The target was the putative DNA-binding transcriptional regulator YafY from Nocardioidaceae, possibly just one domain of it: MDVVVNEARLNRTVLLTARESDGSTETREVEPYSIRPGAAGKPDRLFAYCLQRASIRSWHLVNLISAEATGNPFEPRWAVEL

The starting binder was an antibody Fv: VH: EVQLVESGGGLVQPGRSLRLSCAASGFTFSDHMMHWVRQVPGKGLEWVSGINGKGSITGYVKSVKGRFTISRDNAKNSLYLQMNSLRAEDTALYYCVKLGPRPDSLLENTSWGQGTLVTVSS VL: DIQMTQSPSTLSASVGDRVTITCRASQSVDDFLAWYQQKPGKAPKFLIYKASTLNRGTPSRFSGSGDGTEFSLTISSLQPDDFATYYCLEARNGRLTFGQGTKVEIK

Predicted starting complex, target first:
């Protein structure tokens, strides 16, 4: 999480590796924006724009495996609140 | 109270231009992604264009790309749509639409203006 | 681009009926889906967001369900004020995608 917060504040993308609902592990380049509490009893969620899907997604924090800095800049679509 | 007031619609001939305006109040305008959505009378809703709060990222439906330009003036709380090379199929009621300010709340508390009618006819 | 397909296109019903409208996305939109109501000559009215969360002021007879690609809007007991056209909407990529609409008419 420190990598995600630090790179997002610099408007730089992150390679995010996470466990998906089908049990697979996926790595995506993302523009990170915010972390929000989950609905009642659900885990906290990271909201980020996925470059491969060209859309905003959320990830449960408990499913995040790793985050790596890319050095690639992004123009914010929304305010970064990290 | 959120208010969105569109203006600038009218009757124009094909190939001509028109500029729509939307005056916004009741919220921090620069925090919100703004959109133009149109509706042909008796038909469904069609997204036309969108712009982020800063004004640095824009998007367009394929049928208007290259002809329409969305812009905003955050100092005047105003959203614009410059419509060039108008066609008969651009005839519609054009709505100004406010989304929420964050990716986790985009569809929460959306607001729509009353619309401004654009008629493109010989 | 995402396509949003609603069914049915038109639905005839009586006051008191339970009605269900469906919306299918061509690719997952997670729970980033909203439902709107529109009456002739009026701007769309916001009903439901996050697929199932009622907007403030939406009557409790409205409910939404689904995530991913399949969604539904249900009116448990149709009231006279509910005869209108309903749209689903997603907005994940900074653009808005609407379903084609479902007109709910009096039988």
């Amino acid at each position: 999480m420190d990598v995600v917060v630090n790179e997002a504040r610099l408007n730089r993308t992150v390679l995010l590796t996470a466990r998906e609902s089908d049990g697979s592990t996926e790595t995506r380049e993302v523009e990170p924006y915010s972390i929000r509490p989950g609905a009642a009893g659900k885990p906290d969620r990271l909201f980020a724009y996925c470059l491969q899907r060209a859309s905003i997604r959320s990830w449960h924090l408990v499913n995040l495996i790793s985050a790596e800095a890319t050095g690639n800049p992004f123009e914010p679509r929304w305010a970064v609140e990290l | 109270e959120v208010q969105l007031v569109e203006s600038g619609g009218g009757l124009v001939q094909p190939g001509r231009s028109l500029r729509l305006s939307c005056a916004a109040s009741g919220f921090t305008f620069s925090d919100h992604m703004m959109h133009w959505v149109r509706q042909v009378p008796g038909k469904g809703l069609e997204w036309v264009s969108g712009i982020n709060g800063k004004g640095s990222i824009t998007g367009y439906v394929k049928s208007v790309k290259g002809r329409f330009t969305i812009s905003r003036d955050n100092a005047k709380n105003s959203l614009y749509l410059q419509m060039n090379s108008l066609r008969a199929e651009d005839t519609a009621l054009y709505y100004c639409v406010k989304l929420g300010p964050r990716p986790d709340s985009l569809l929460e508390n959306t607001s729509w203006g009353q619309g401004t009618l654009v008629t493109v006819s010989s | 681009d995402i396509q949003m397909t609603q069914s049915p296109s038109t639905l005839s019903a009586s006051v008191g009926d339970r009605v269900t409208i469906t919306c299918r996305a061509s690719q997952s939109v997670d729970d980033f889906l909203a439902w709107y109501q529109q009456k002739p000559g009026k701007a769309p009215k916001f009903l439901i967001y996050k697929a199932s969360t009622l907007n403030r002021g939406t009557p409790s007879r409205f409910s939404g369900s689904g995530d991913g690609t399949e969604f539904s809007l249900t009116i448990s007991s149709l009231q006279p004020d509910d005869f209108a056209t309903y749209y689903c909407l997603e907005a994940r990529n900074g653009r808005l995608t609407f379903g084609q609409g479902t007109k709910v008419e009096i039988k």

The site spanned target strands carrying hydrophobic Tyr33, Phe47 and Ile56 alongside Arg36 and Arg45, plus a loop from Glu75 to Glu81 that included Trp78. Numbering is sequential along each chain, not by an antibody scheme. All structures and outcomes here were computed, and none was checked experimentally.

## Design 1

Heavy-chain Arg102 to Ser and light-chain Asn93 to Gly together put predicted affinity above that of the start. In CDR-H3, Arg102 had rested against target Glu81 but also sat near target Arg36, so serine plausibly relieved charge repulsion. In CDR-L3, Asn93 had leaned on target Ser55, which glycine only grazed. Both swaps were kept, though this comparison could not separate them.

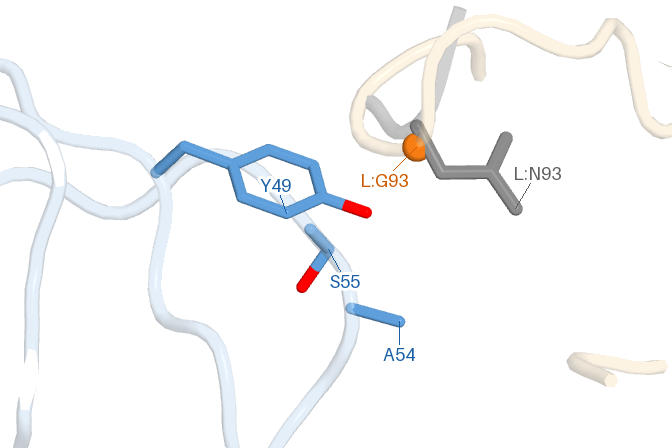
Light-chain Asn93 to Gly by target Tyr49, Ala54 and Ser55, with the old side chain gray, the new orange and target residues blue. These views use one predicted model apiece and draw its polar contacts as dashes; the text follows the consensus of the predictions, so the two can differ.

## Design 2

Versus the best design so far, heavy-chain Leu106 to Tyr gave a weaker predicted binder. This CDR-H3 leucine had nestled against target Trp78, while tyrosine hardly met it, suggesting that the larger, flat ring fitted poorly. Light-chain Arg92 also lost a hydrogen bond to the target Ile56 backbone. Leucine stayed.

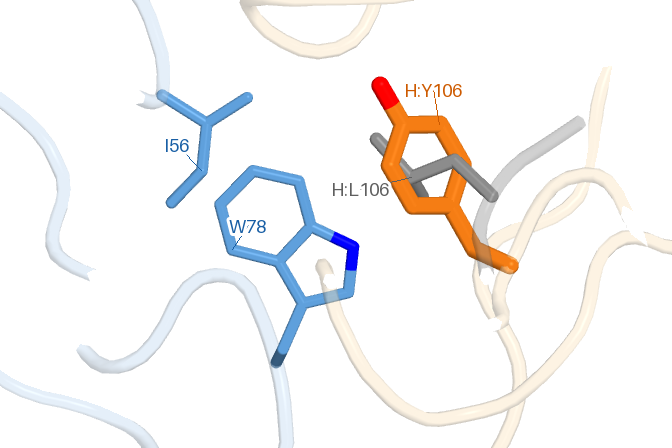
Heavy-chain Leu106 to Tyr beside target Ile56 and Trp78.

## Design 3

When heavy-chain Ser102 to Leu and light-chain Asp31 to Gln were introduced, modelled binding weakened. Leucine pressed against target Glu81, which serine had only brushed, perhaps crowding a charge with a greasy group. In CDR-L1, glutamine gave up aspartate's negative charge and its faint contact with target Arg45. Either swap could have been responsible, and neither was kept.

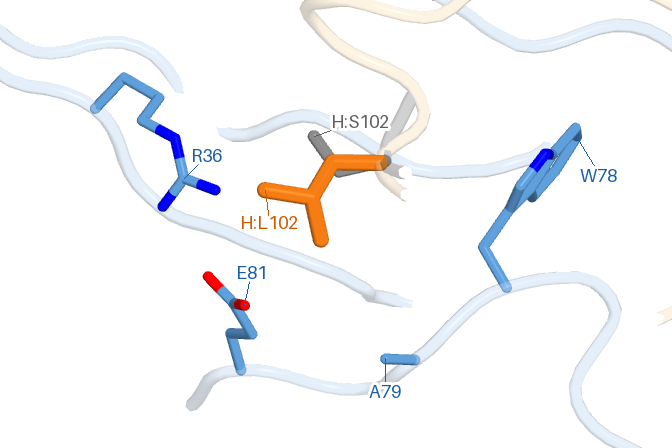
Heavy-chain Ser102 to Leu among target Arg36, Trp78, Ala79 and Glu81.

## Design 4

The prediction was that heavy-chain Met33 to Gln left binding about unchanged. This CDR-H1 methionine had lain against target Arg77 and Trp78. Glutamine, polar but similar in length, retained the Trp78 contact, which may have been enough. Methionine stayed.

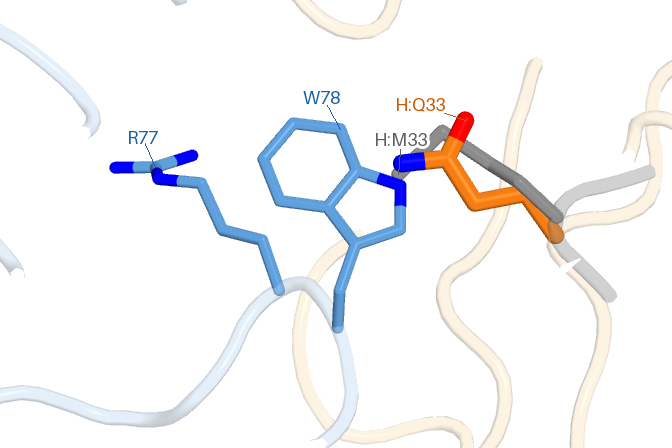
Heavy-chain Met33 to Gln beside target Arg77 and Trp78.

## Design 5

For light-chain Arg92 to Thr, the computed result was a gain in binding. Arginine had covered target Ser55 and Ile56 and hydrogen-bonded to both. Threonine retained only the backbone-to-backbone bond with Ile56, while light-chain Gln27 gained a bond to the target Arg53 backbone. Beta-branched residues favor extended backbones, so threonine may have steadied the pairing with Ile56. The swap was kept.

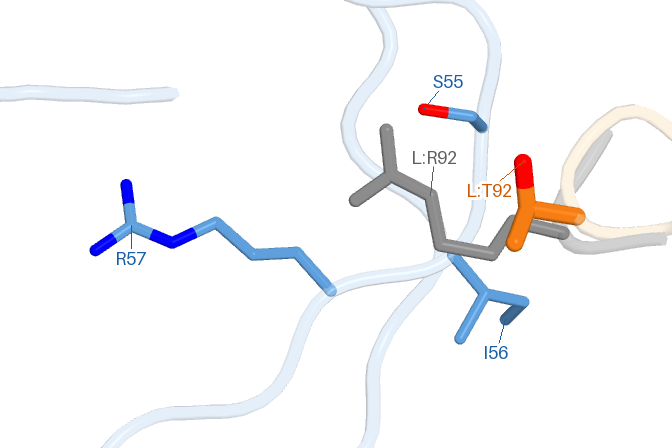
Light-chain Arg92 to Thr along target Ser55, Ile56 and Arg57.

## Design 6

Predicted affinity after heavy-chain Leu106 to Tyr, now on the updated background, stood far below that of the best design so far. Tyrosine again traded close packing against target Trp78 for glancing contact, this time also skimming target Ile56. A new backbone hydrogen bond between heavy-chain Pro101 and target Ala79 did not compensate, and the swap was dropped.

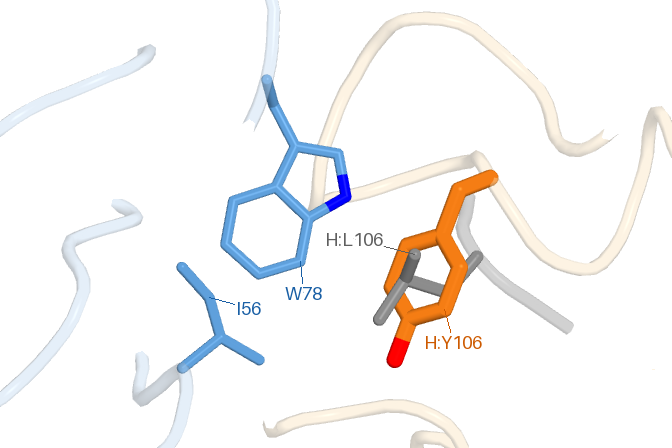
Heavy-chain Leu106 to Tyr with target Ile56 and Trp78.

## Design 7

Reverting light-chain Gly93 to Asn gave a predicted binder about as good as the best design so far. Asparagine settled back against target Ser55, while contact between heavy-chain Met33 and target Trp78 loosened. The tie suggested that heavy-chain Arg102 to Ser had driven the first gain, although the background had since changed. Glycine stayed.

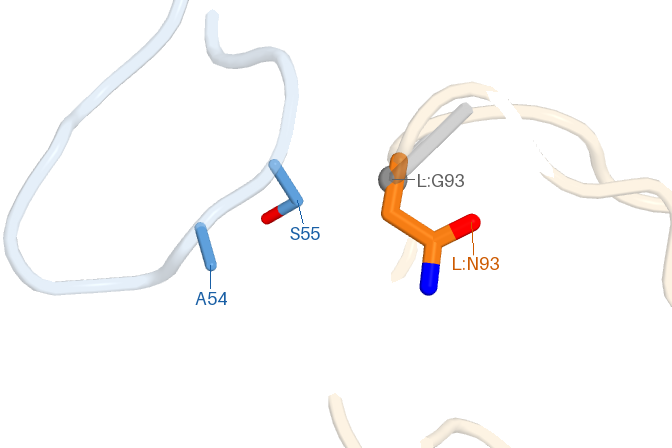
Light-chain Gly93 to Asn near target Ala54 and Ser55.

## Design 8

When heavy-chain Asp104 to Arg was introduced, modelled binding was essentially unchanged. Aspartate had salt-bridged target Arg36, hydrogen-bonded to Ser34 and touched Phe47. Arginine bridged to target Glu81 instead, lay across Ser34, Ile35, Arg36 and Phe47, and used its backbone to bond with Ser34 and Arg36. Tolerance of a charge reversal implied that the original bridge was replaceable. The swap was not adopted.

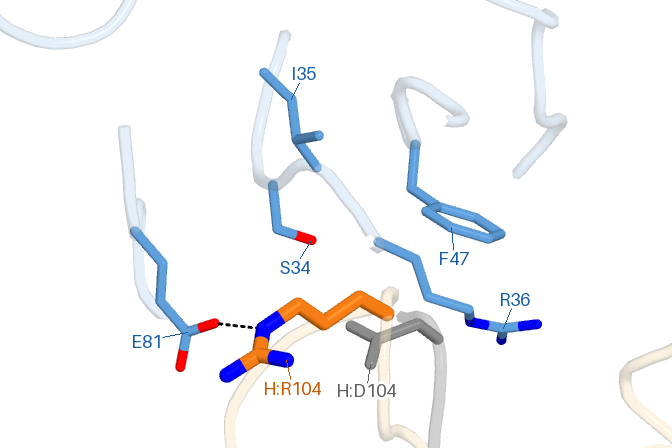
Heavy-chain Asp104 to Arg among target Ser34, Arg36, Phe47 and Glu81.

## Design 9

Heavy-chain Leu106 to Gly was predicted to weaken binding. Without a side chain, the position lost target Trp78 and made no lasting contact. Taken with the tyrosine results, this suggested that Trp78 needed a medium-sized hydrophobic partner. Leucine stayed.

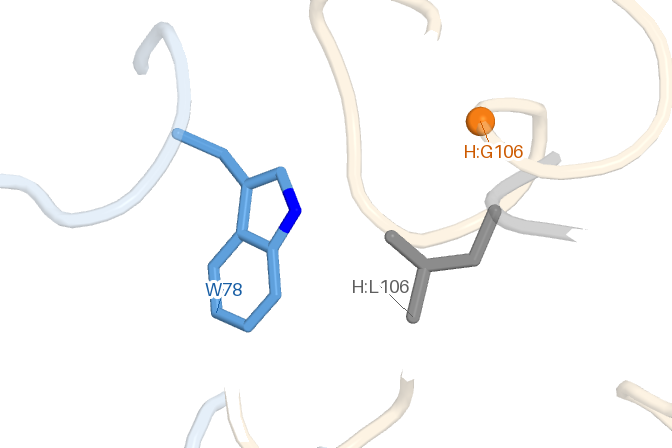
Heavy-chain Leu106 to Gly beside target Trp78.

## Design 10

For heavy-chain Asp104 to Gly, computed binding showed a gain over the best design so far. The bridge to target Arg36 and the packing against Phe47 disappeared, but glycine's backbone hydrogen-bonded to target Ser34. Heavy-chain Ser105 now bonded to target Arg36, and heavy-chain Ser102 closed against target Glu81. Since aspartate and arginine had tied, removing the side chain may have helped by letting the loop settle. Glycine was carried forward.

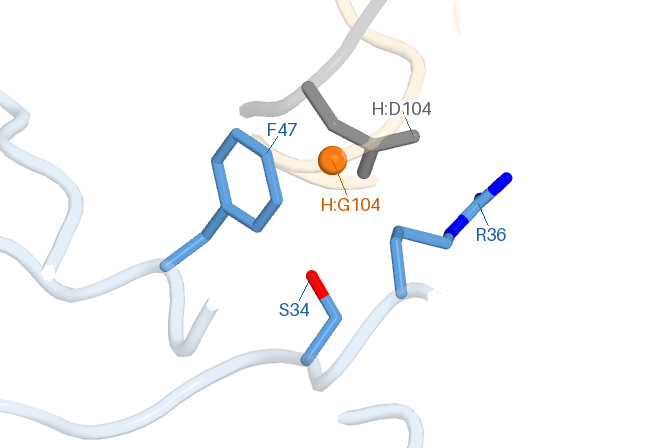
Heavy-chain Asp104 to Gly near target Ser34, Arg36 and Phe47.

## Design 11

After light-chain Phe32 to Met, predicted affinity stood above that of the best design so far. Methionine kept the ring's contacts with target Phe47 and Ile56 but released Arg57. New hydrogen bonds joined light-chain Gln27 and Asp30 to target Ser55 and Ser58, respectively, and the backbone bond to target Ser34 passed from heavy-chain Gly104 to Pro103. A flexible hydrophobic side chain may have allowed CDR-L1 to sit more snugly. The swap was kept.

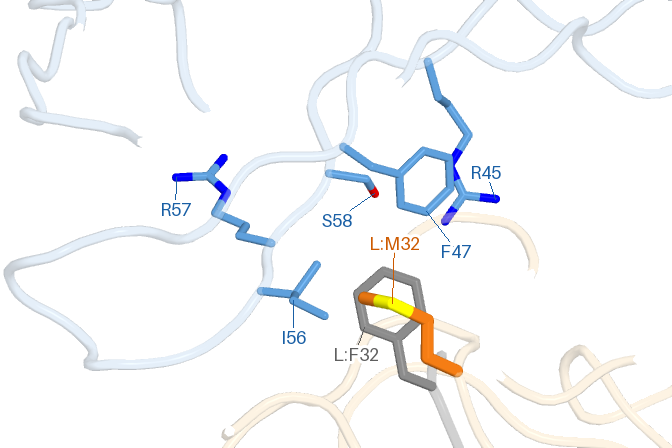
Light-chain Phe32 to Met by target Phe47, Ile56, Arg57 and Ser58.

## Design 12

Heavy-chain Pro103 to Ile with light-chain Met32 to Phe gave a much weaker predicted binder. Isoleucine retained proline's contacts with target Tyr33, Ile56 and Trp78 and added Phe47 and Ala48, but lost the backbone bond to Ser34. Hydrogen bonds from heavy-chain Ser102 rearranged, and heavy-chain Ser105 let go of target Arg36. Phenylalanine touched the same residues as methionine, but had already fared worse, so isoleucine could not take all the blame. Both swaps were dropped.

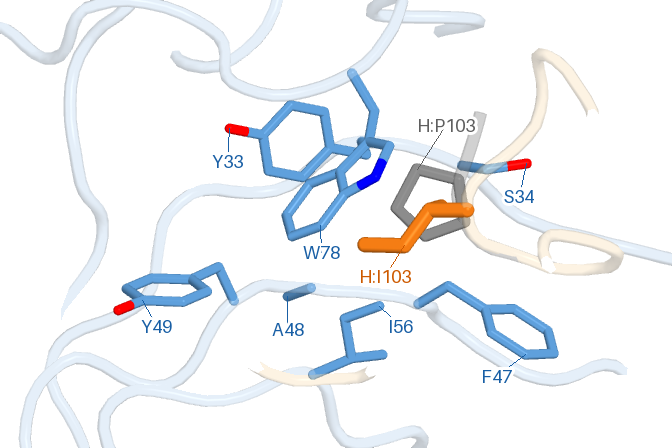
Heavy-chain Pro103 to Ile among target Tyr33, Ser34, Phe47, Ile56 and Trp78.

## Design 13

When light-chain Gly93 to Trp was introduced, modelled binding weakened sharply. Tryptophan lay against target Ser55, and light-chain Gln27 lost its hydrogen bond to that residue. As glycine and asparagine had been comparable, excess bulk seemed the likely problem. Glycine stayed.

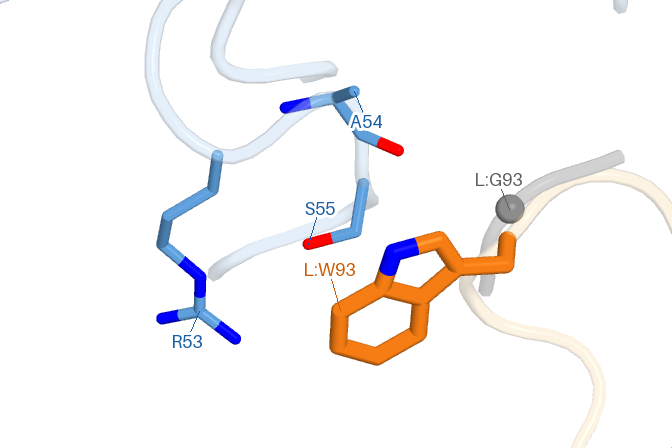
Light-chain Gly93 to Trp near target Arg53, Ala54 and Ser55.

## Design 14

The prediction for heavy-chain Ser105 to Gly was roughly unchanged binding. Serine's hydrogen bond to target Arg36 gave way to a faint contact, suggesting that the bond contributed little by itself. Serine stayed.

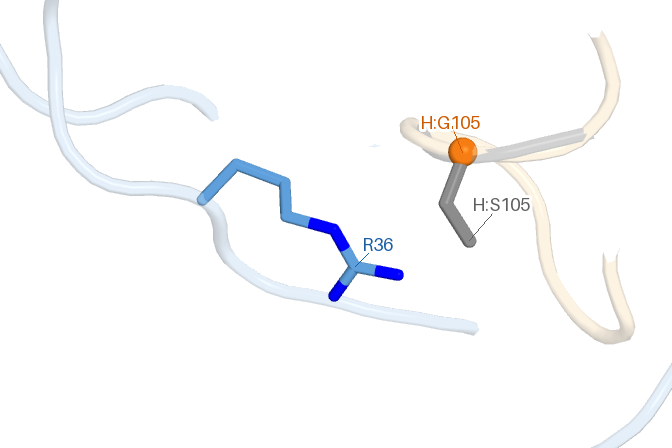
Heavy-chain Ser105 to Gly beside target Arg36.

## Design 15

For heavy-chain Ser56 to Ile with heavy-chain Pro103 to Leu, the computed result was a loss of binding. In CDR-H2, isoleucine still touched target Glu75 but lacked serine's hydrogen bond, although heavy-chain Asn52 picked one up. Leucine kept proline's hydrophobic partners but lost the bond to target Ser34, and the neighboring serines lost theirs to target Ala79 and Arg36. A new salt bridge from light-chain Asp30 to target Arg45 did not make up the difference. The swaps could not be judged separately, and both were dropped.

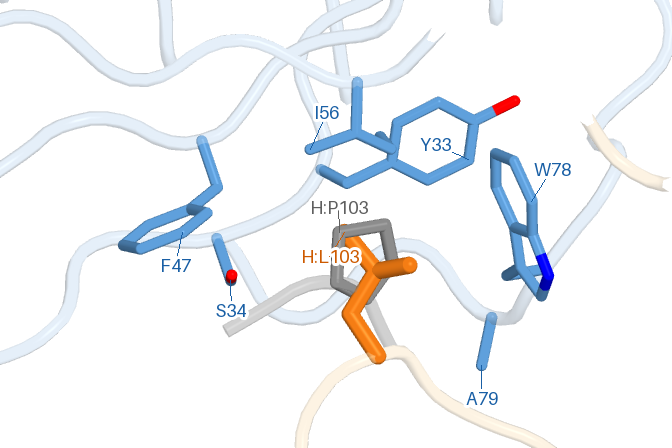
Heavy-chain Pro103 to Leu among target Tyr33, Ser34, Ile56 and Trp78.

## Design 16

Predicted affinity after heavy-chain Asp31 to Lys stood about level with that of the best design so far. Both side chains merely brushed target Ala79, so charge at this edge of CDR-H1 seemed unimportant. Aspartate stayed.

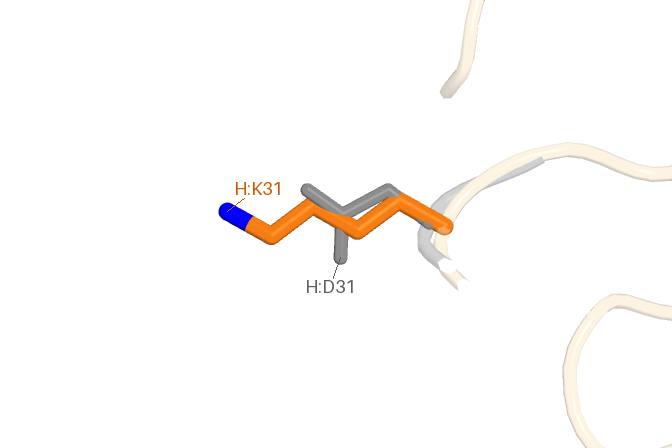
Heavy-chain Asp31 to Lys, with no target residue near enough to draw.

## The overall best

Design 11 was the best, with predicted binding far better than at the start. It carried heavy-chain Arg102 to Ser and Asp104 to Gly, plus light-chain Phe32 to Met, Arg92 to Thr and Asn93 to Gly.

Its sequence was: VH: EVQLVESGGGLVQPGRSLRLSCAASGFTFSDHMMHWVRQVPGKGLEWVSGINGKGSITGYVKSVKGRFTISRDNAKNSLYLQMNSLRAEDTALYYCVKLGPSPGSLLENTSWGQGTLVTVSS VL: DIQMTQSPSTLSASVGDRVTITCRASQSVDDMLAWYQQKPGKAPKFLIYKASTLNRGTPSRFSGSGDGTEFSLTISSLQPDDFATYYCLEATGGRLTFGQGTKVEIK

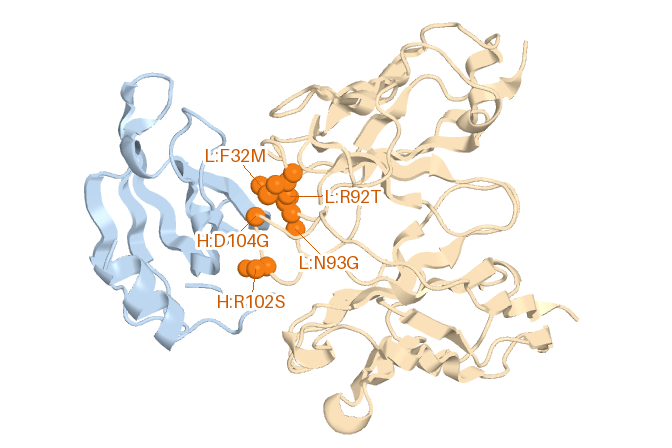
The final complex, with the target pale blue, the binder pale orange and side chains that differ from the start as orange spheres.

The predictions favored well-fitted hydrophobic contacts: heavy-chain Leu106 against target Trp78, heavy-chain Pro103 among target Tyr33, Ile56 and Trp78, and flexible light-chain Met32 against target Phe47 and Ile56. Around these, they favored compact residues and backbone hydrogen bonds, with serine at heavy-chain 102, glycine at 104, and light-chain Thr92 paired with target Ile56. Heavy-chain Lys54 and Ser56 held target Glu75, and light-chain Asp31 bridged to target Arg45, though none of these was tested alone.

The predictions argued against tyrosine or glycine at heavy-chain 106 and a bulky ring at light-chain 93. More tentatively, because the evidence came from paired swaps, they also argued against replacing heavy-chain Pro103 or placing arginine or leucine at heavy-chain 102.